# Editing a minibinder against a Shewanella SRPBCC family protein

Target, an SRPBCC family protein from Shewanella (possibly one domain of it): MSTVTVSQCFNTDIDTVWAQIADVTLVSNWHPSVDFADLLSRNATGIGATRRCNFYDGTNVIEEVVSLNKKHYCFTLQIREFKGPINRFDSHWKLHSTPSGATQLTIVMDYDMKLSILGAAMNVLMIKRNMAKRLNHVMDALAHHLKTGEMINFDTQLIKDKRMNVDRV

Starting binder, 68 residues: SENEEEIKKLIKELIELMIELDKIEDELYDQPTSPSSRRALLKKASELIDKIDELIDKIEELKKEEKK

The predicted pose of the binder on its target:
């Protein structure tokens, strides 16, 4: 069992950020790797909301909202039908307001490896580092989308900011 | 014993592919890249992920065939 955590603040109110991330149909508007998404459930929001994310590299995954609490601004996506060395993949999303009225988003990825040998310390560190890089890229793209309203696609130039990494203490 | 040696060989190959993928991901996310370079790196990453998946399946199959 392994976890990766990333966080970023957005100069945007919490309900506006929630509206972008909690609707499964909006992901291709702001996620830098998603070319288009298919709605697989009746509902676009709430528990059971399910999408197929089609990535620019031609691969895809299914993501389902398996838990959600609007009062605490959090939800969990179960990620399925992915390839590679990871066996189980969940992402936990949580927002909270800052005193200044900005919004902090924290994403925690929980995952397990398909083979126990891949749990060796070097392989775990490589996967954690790369997952943190991917998640920080997603956070940058979301920030750009929230600031400008621009649809994020393959060619969008993002301004990269320094971020707290998963190994902070 | 023969499956054990093949499994060890495949695990070494798998680790080398994961290291290669790590290098490609460093290029994708640590440095500015042109759209054409990004597309080539993404294609290469996708091909490596497919090979990794195939090796994992092969290792699992060999483990199932091994009996005491």
């Amino acid at each position: 069992m392994s976890t990766v955590t990333v966080s970023q603040c957005f100069n945007t109110d919490i309900d506006t950020v929630w509206a972008q991330i909690a609707d499964v149909t909006l992901v291709s508007n702001w996620h830098p790797s998603v070319d288009f998404a298919d709605l697989l459930s009746r509902n676009a929001t709430g528990i059971g909301a399910t999408r197929r994310c089609n990535f620019y590299d031609g691969t895809n995954v299914i993501e389902e909202v398996v838990s959600l609490n609007k009062k605490h601004y959090c939800f969990t996506l179960q990620i399925r039908e992915f390839k590679g060395p990871i066996n189980r993949f969940d992402s936990h999303w949580k927002l909270h307001s800052t005193p200044s009225g900005a919004t902090q988003l924290t994403i925690v990825m929980d995952y397990d490896m398909k083979l126990s040998i891949l749990g060796a310390a070097m392989n775990v560190l490589m996967i954690k580092r790369n997952m943190a890089k991917r998640l920080n890229h997603v956070m940058d793209a979301l920030a750009h989308h929230l600031k400008t309203g621009e649809m994020i696609n393959f060619d969008t130039q993002l301004i990269k900011d320094k971020r707290m990494n998963v190994d902070r203490v | 014993s023969e499956n054990e040696e093949e499994i060890k060989k495949l695990i070494k190959e798998l680790i080398e592919l994961m290291i290669e993928l790590d290098k490609i991901e460093d290029e994708l996310y640590d440095q500015p890249t042109s759209p054409s370079s990004r597309r080539a790196l993404l294609k290469k990453a996708s091909e490596l992920i497919d090979k990794i998946d195939e090796l994992i399946d092969k290792i699992e199959e060999l483990k199932k065939e091994e009996k005491k």

The target site combines a helix bearing Met126, Ile127, Lys133 and Arg134 with loops around Asp57, Lys83, Pro85, Leu115 and Phe154. The binder lays two helices against it. Every structure and outcome here is a model's prediction, not a measurement.

Each candidate is made from, and compared with, the best design so far. Edited residues always belong to the binder.

## Thr33Gln

Problem: What does a longer polar side chain do in the loop between the helices?

Solution: Thr33Gln is predicted to be harmless and is not kept. Threonine has no steady partner, and glutamine only grazes target Gln157.

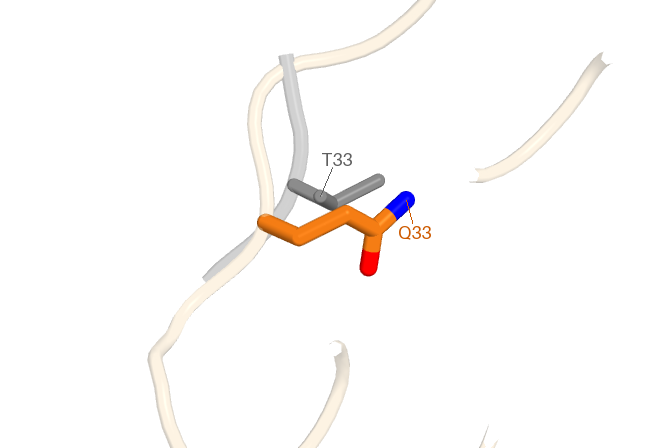
Thr33Gln, with no target residue near enough to draw; close-ups show old side chains gray, new ones orange and target residues blue. In every panel, a dashed line is a polar contact in that particular model; the text counts only contacts that most of the models share.

## Tyr29Phe/Ile59Leu

Problem: What follows from removing a hydroxyl in helix 1 and moving a branch in helix 2?

Solution: Tyr29Phe/Ile59Leu underperforms in silico and is dropped. Phe29 still rests on target Arg134 and His137 but lacks tyrosine's backbone hydrogen bond with Lys160. Leu59 keeps target Leu115, while binder Met18 loses target Leu118. The missing bond may matter, though neither edit is tested alone.

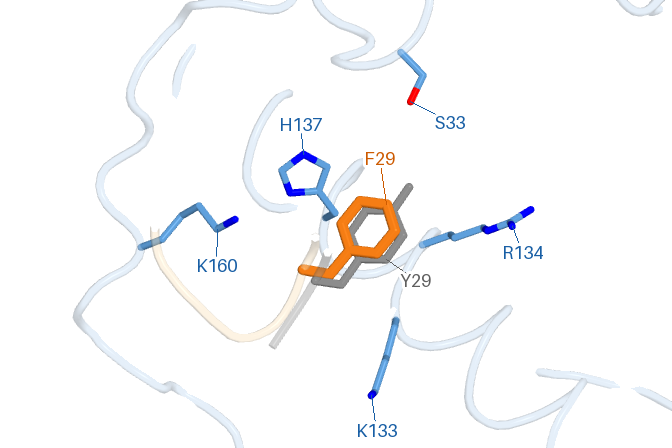
Tyr29Phe with target Arg134, His137 and Lys160.

## Ser46Gly/Lys63Gln

Problem: How does helix 2 take a glycine and one less charge?

Solution: Ser46Gly/Lys63Gln is predicted to be helpful and is carried forward. Serine brushes target Asp57 and Thr59, glycine only Asp57; Gln63 just reaches target Leu115, where lysine had no partner. Binder Ile49 gains target Thr59 and Ile56 gains Gly84, although helix 1 sheds some packing. Glycine may let helix 2 settle closer.

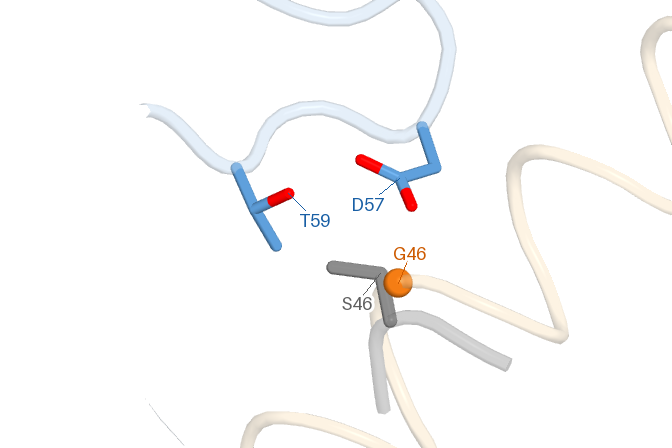
Ser46Gly with target Asp57 and Thr59.

## Ile56Val

Problem: Does one carbon fewer matter late in helix 2?

Solution: Ile56Val outperforms in silico and is kept. Valine retains target Pro85, Lys114 and Leu115 while letting go of Gly84. Binder Tyr29 gains a hydrogen bond to target Ser33, and binder Asp53 loses its salt bridge to target Lys114. The smaller hydrophobe plausibly fits these loops more comfortably.

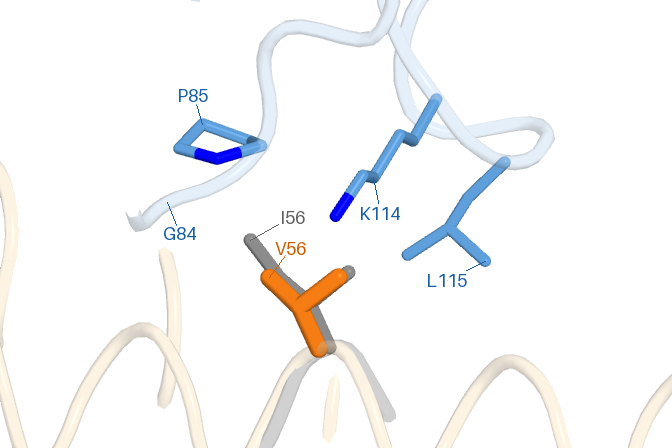
Ile56Val with target Gly84, Pro85, Lys114 and Leu115.

## Met18Ile/Ile49Tyr

Problem: What about a branched residue in helix 1 and a ring in helix 2?

Solution: Met18Ile/Ile49Tyr is expected to be a weaker binder and is discarded. Methionine lies against target Pro85, Asn123, Met126 and Ile127; isoleucine holds none of them, probably for lack of reach. Tyr49 keeps target Thr59 and trades Lys83 for a hydrogen bond to Arg134. Binder Asp22 also loses its bond to target Asn130.

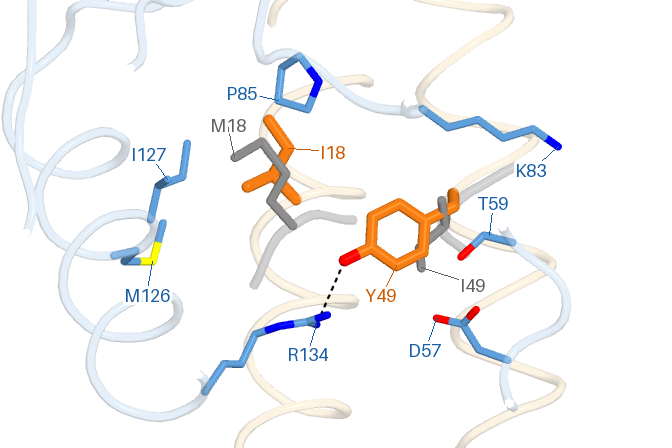
Met18Ile/Ile49Tyr with target Thr59, Lys83, Pro85, Met126, Ile127 and Arg134.

## Ile11Ser/Leu14Trp

Problem: Can helix 1 exchange two aliphatic residues for one small and one bulky?

Solution: Ile11Ser/Leu14Trp is predicted to be harmful and is rejected. Both original residues pack against target Ile117. Ser11 instead meets target Leu118, and Trp14 spreads over Pro85, Met113 and Leu118. Uncovering Ile117, or placing polar serine against a greasy patch, could explain the decline.

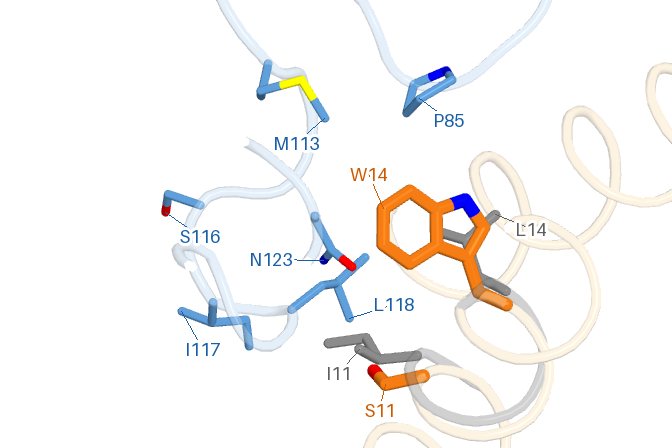
Ile11Ser/Leu14Trp with target Pro85, Met113, Ile117 and Leu118.

## Tyr29Lys/Ile52Leu

Problem: What happens with a positive charge ending helix 1 and a leucine in helix 2?

Solution: Tyr29Lys/Ile52Leu underperforms badly in silico and is abandoned. The model cannot place this binder reliably, so its contacts are unknown. Previously, Tyr29 bonded to target Ser33 and lay against Arg134 and His137, while Ile52 skimmed Gly84 and Pro85. Replacing a ring with lysine beside positive Arg134 is the likelier cause.

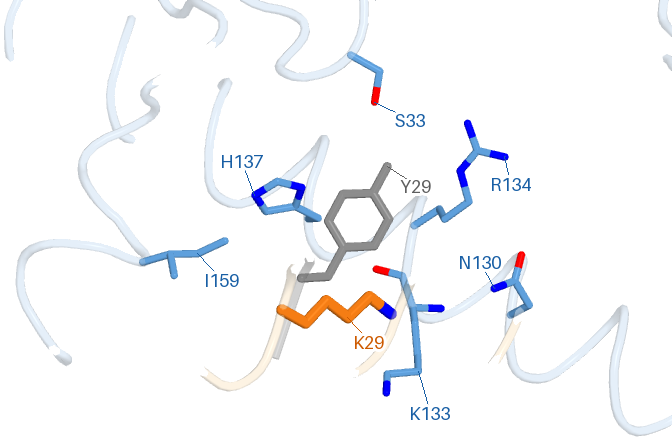
Tyr29Lys, laid onto the earlier design's pose, with target Ser33, Lys133, Arg134 and His137.

## Arg38Lys/Asp50Asn

Problem: How do two conservative edits in helix 2 fare?

Solution: Arg38Lys/Asp50Asn is expected to be a stronger binder and is adopted. Lys38 gives up arginine's hydrogen bond to the target Phe154 backbone, keeps the packing there and forms a salt bridge with Asp155. Asn50 replaces a salt bridge to target Lys83 with a hydrogen bond. The new charge pair may supply the gain.

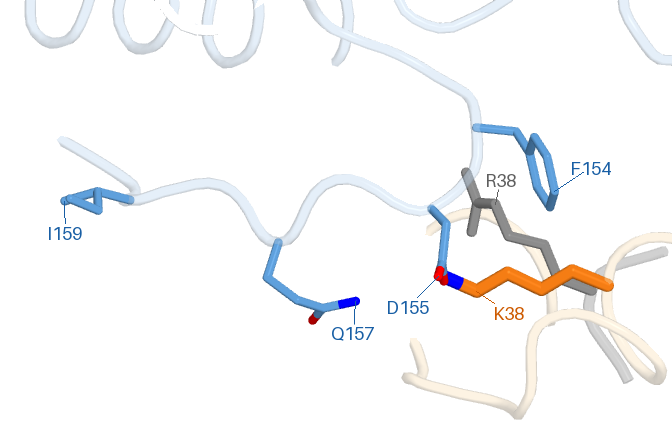
Arg38Lys with target Phe154 and Asp155.

## Met18Thr/Leu42Met

Problem: What if helix 1 loses a methionine and helix 2 gains one?

Solution: Met18Thr/Leu42Met is predicted to be harmful and is set aside. Thr18 keeps target Met126 and finds Met122 but leaves Pro85 and Ile127. Met42 holds target Tyr56 and Phe154 but loses Asp57. As with isoleucine, a short, branched residue at 18 seems unable to span the hydrophobic patch.

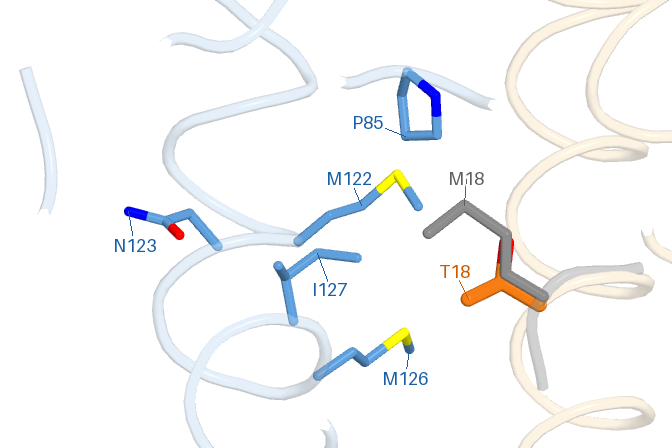
Met18Thr with target Pro85, Met122, Met126 and Ile127.

## Pro32Gly/Glu60Val

Problem: What comes of loosening the loop and removing an acid from helix 2?

Solution: Pro32Gly/Glu60Val outperforms in silico and becomes the best design so far. Gly32 loses proline's faint touch on target Gln157. Val60 only brushes target Lys114 and Leu115, whereas glutamate packed against Lys114. Target Lys133 gains a salt bridge from binder Asp22 and loses one from Asp30. These contacts do not clearly explain the improvement.

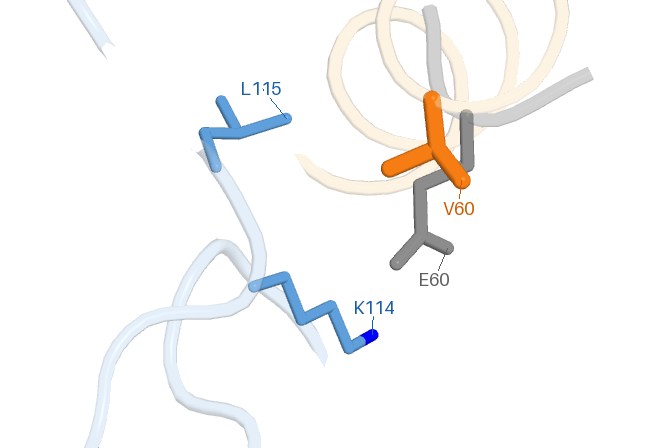
Glu60Val with target Lys114 and Leu115.

## Lys38Val/Asp53Ala

Problem: How do small hydrophobes compare with two charges in helix 2?

Solution: Lys38Val/Asp53Ala is expected to be a much weaker binder and is dropped. Val38 keeps target Phe154 but cannot pair with Asp155. Ala53 keeps target Lys83 but cannot hydrogen-bond to the Gly84 backbone. Binder Pro35 and Arg39 also disengage, suggesting that the lost polar links help position the helix.

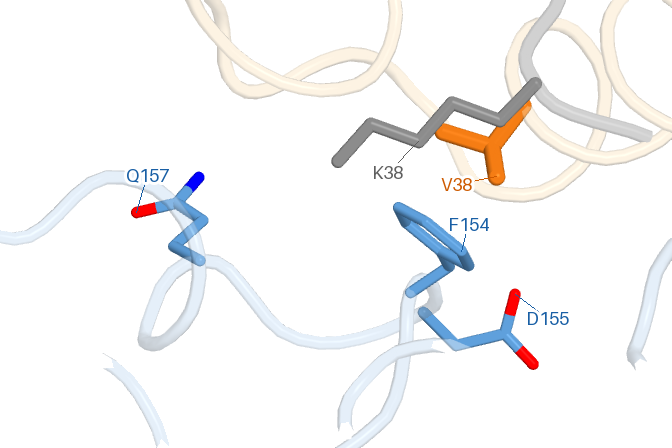
Lys38Val with target Phe154 and Asp155.

## Pro35Leu

Problem: Does leucine make a difference at the start of helix 2?

Solution: Pro35Leu is predicted to be harmless and is not retained. Leucine adds target Phe154 to proline's contact with Asp155, but the extra packing brings no evident benefit.

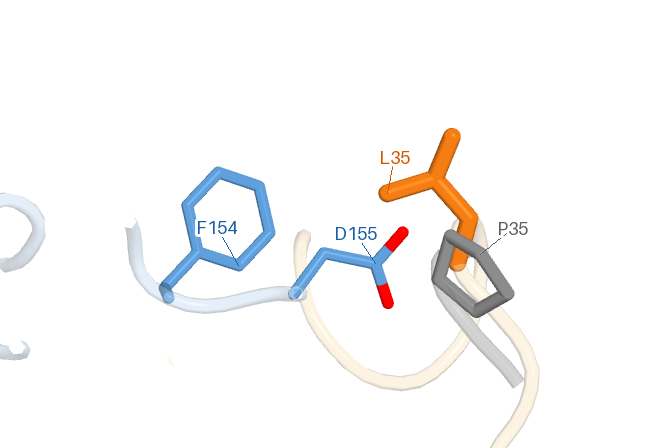
Pro35Leu with target Phe154 and Asp155.

## Glu47Gln

Problem: What does neutralizing an acid midway along helix 2 do?

Solution: Glu47Gln performs about the same in silico, so Glu47 stays. Neither residue steadily touches the target, which probably explains the indifference.

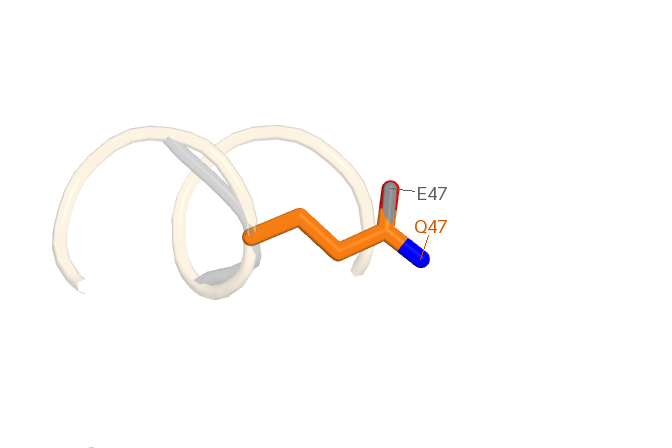
Glu47Gln, with no target residue near enough to draw.

## Asp22Gln

Problem: And replacing an acid with an amide in helix 1?

Solution: Asp22Gln is expected to bind about as well and is passed over. A salt bridge to target Lys133 gives way to packing on Asn130. Binder Asp26 also pairs with Lys133, perhaps cushioning the loss.

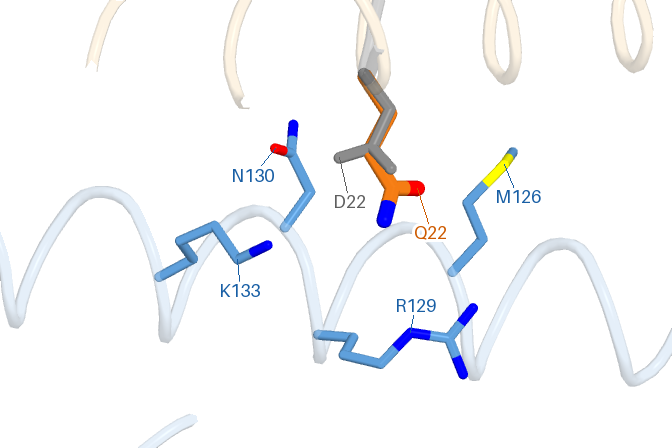
Asp22Gln with target Asn130 and Lys133.

## Gln63Asn

Problem: Does a shorter amide matter near the end of helix 2?

Solution: Gln63Asn is predicted to be harmless and is left out. Glutamine skims target Leu115 and Ser116; asparagine packs against Leu115, which binder Ile59 releases. Binder Met18 shifts from target Pro85 and Ile127 to Met122, apparently an even trade.

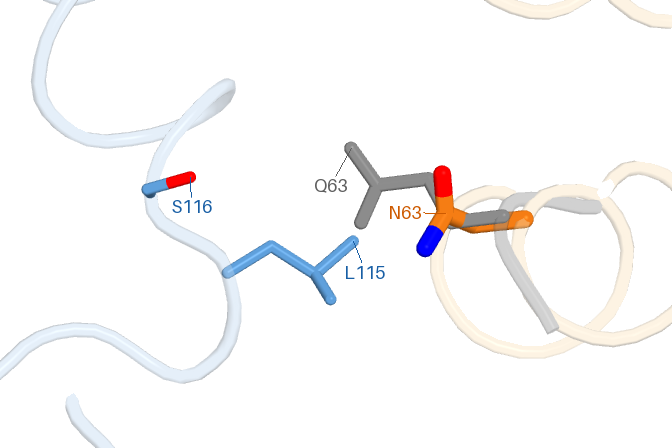
Gln63Asn with target Leu115 and Ser116.

## Pro35Ser/Asn50Ser

Problem: What do two serines do in helix 2?

Solution: Pro35Ser/Asn50Ser ties in silico and is not kept. Ser35 hydrogen-bonds to target Asp155, where proline only packed, while Ser50 loses the bond to target Lys83. The effects may cancel, or both may be small.

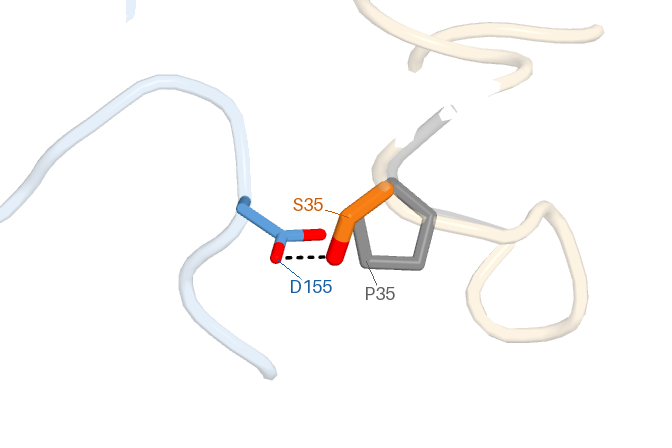
Pro35Ser with target Asp155.

## Leu14Tyr/Gln63His

Problem: How does a new ring on each helix fare?

Solution: Leu14Tyr/Gln63His is predicted to be harmless and is not adopted. Leu14 merely grazes target Leu115; tyrosine meets Pro85, Leu118 and Met122 and bonds to the Leu118 backbone. His63 firms up the contact with target Leu115. However, binder Met18 leaves target Pro85, Met126 and Ile127 for Met122, possibly offsetting these gains.

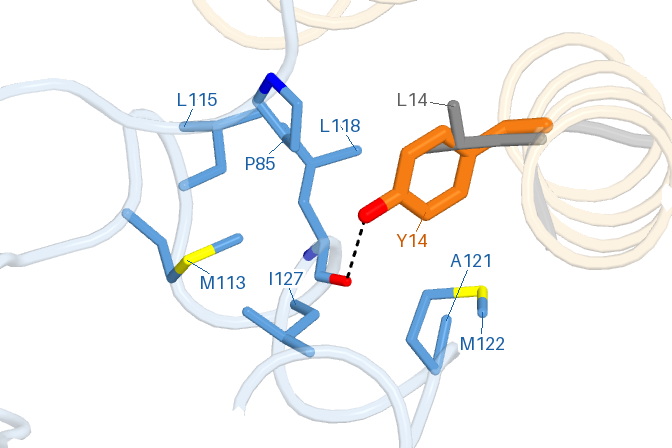
Leu14Tyr with target Pro85, Leu115, Leu118 and Met122.

## Thr33Asn/Leu42Ala

Problem: What follows from an amide in the loop and an alanine in helix 2?

Solution: Thr33Asn/Leu42Ala underperforms in silico and is discarded. Asn33 loses a faint touch on target Asp155. Ala42 keeps target Asp57 and Phe154 but no longer reaches Tyr56. Binder Lys38 also loses its salt bridge to target Asp155, and Arg39 leaves Phe154, so leucine's bulk may support this whole corner.

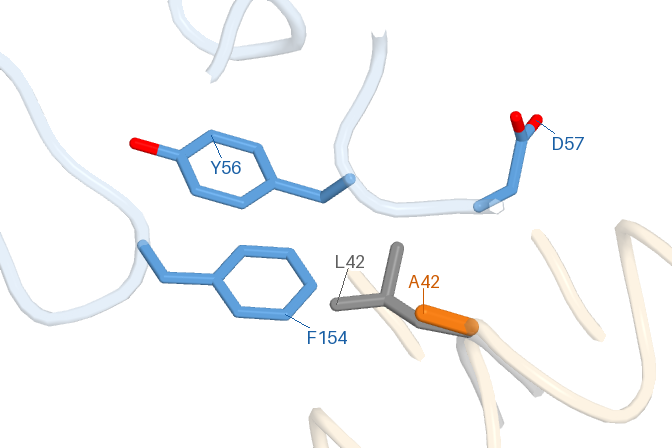
Leu42Ala with target Tyr56, Asp57 and Phe154.

## What this target wants

The overall best design carries Pro32Gly/Arg38Lys/Ser46Gly/Asp50Asn/Ile56Val/Glu60Val/Lys63Gln. It far outperforms the start in silico, with a confidently predicted interface.

Final binder: SENEEEIKKLIKELIELMIELDKIEDELYDQGTSPSSKRALLKKAGELINKIDELVDKIVELQKEEKK

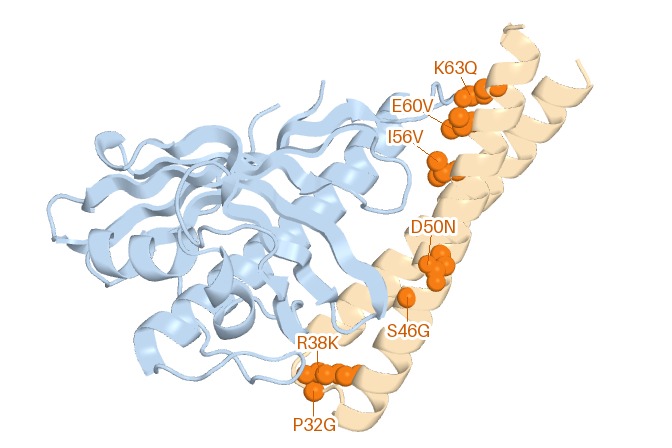
The final complex, target pale blue and binder pale orange, with side chains that differ from the start as orange spheres.

On binder helix 1, the predictions favor a long, flexible hydrophobe at 18 for target Pro85, Met126 and Ile127, and tyrosine at 29 against His137. Acids at 22, 25 and 26 face target Lys133 and Arg134, though 22 also accepts glutamine.

On helix 2, they favor lysine at 38 for target Asp155, leucine at 42 for Tyr56 and Phe154, aspartate at 53 for the Gly84 backbone, and compact valine at 56 among Pro85, Lys114 and Leu115. Binder Ile49 and Ile59 complete the packing, while positions 35, 47 and 63 tolerate the substitutions tried.

Apart from valine at 56, these preferences largely rest on paired edits and remain inferences. The predictions argue against short, branched residues at 18, alanine at 42 and serine at 11 with tryptophan at 14. They argue most strongly against lysine at 29 with leucine at 52, and against stripping the charged side chains from 38 and 53 together.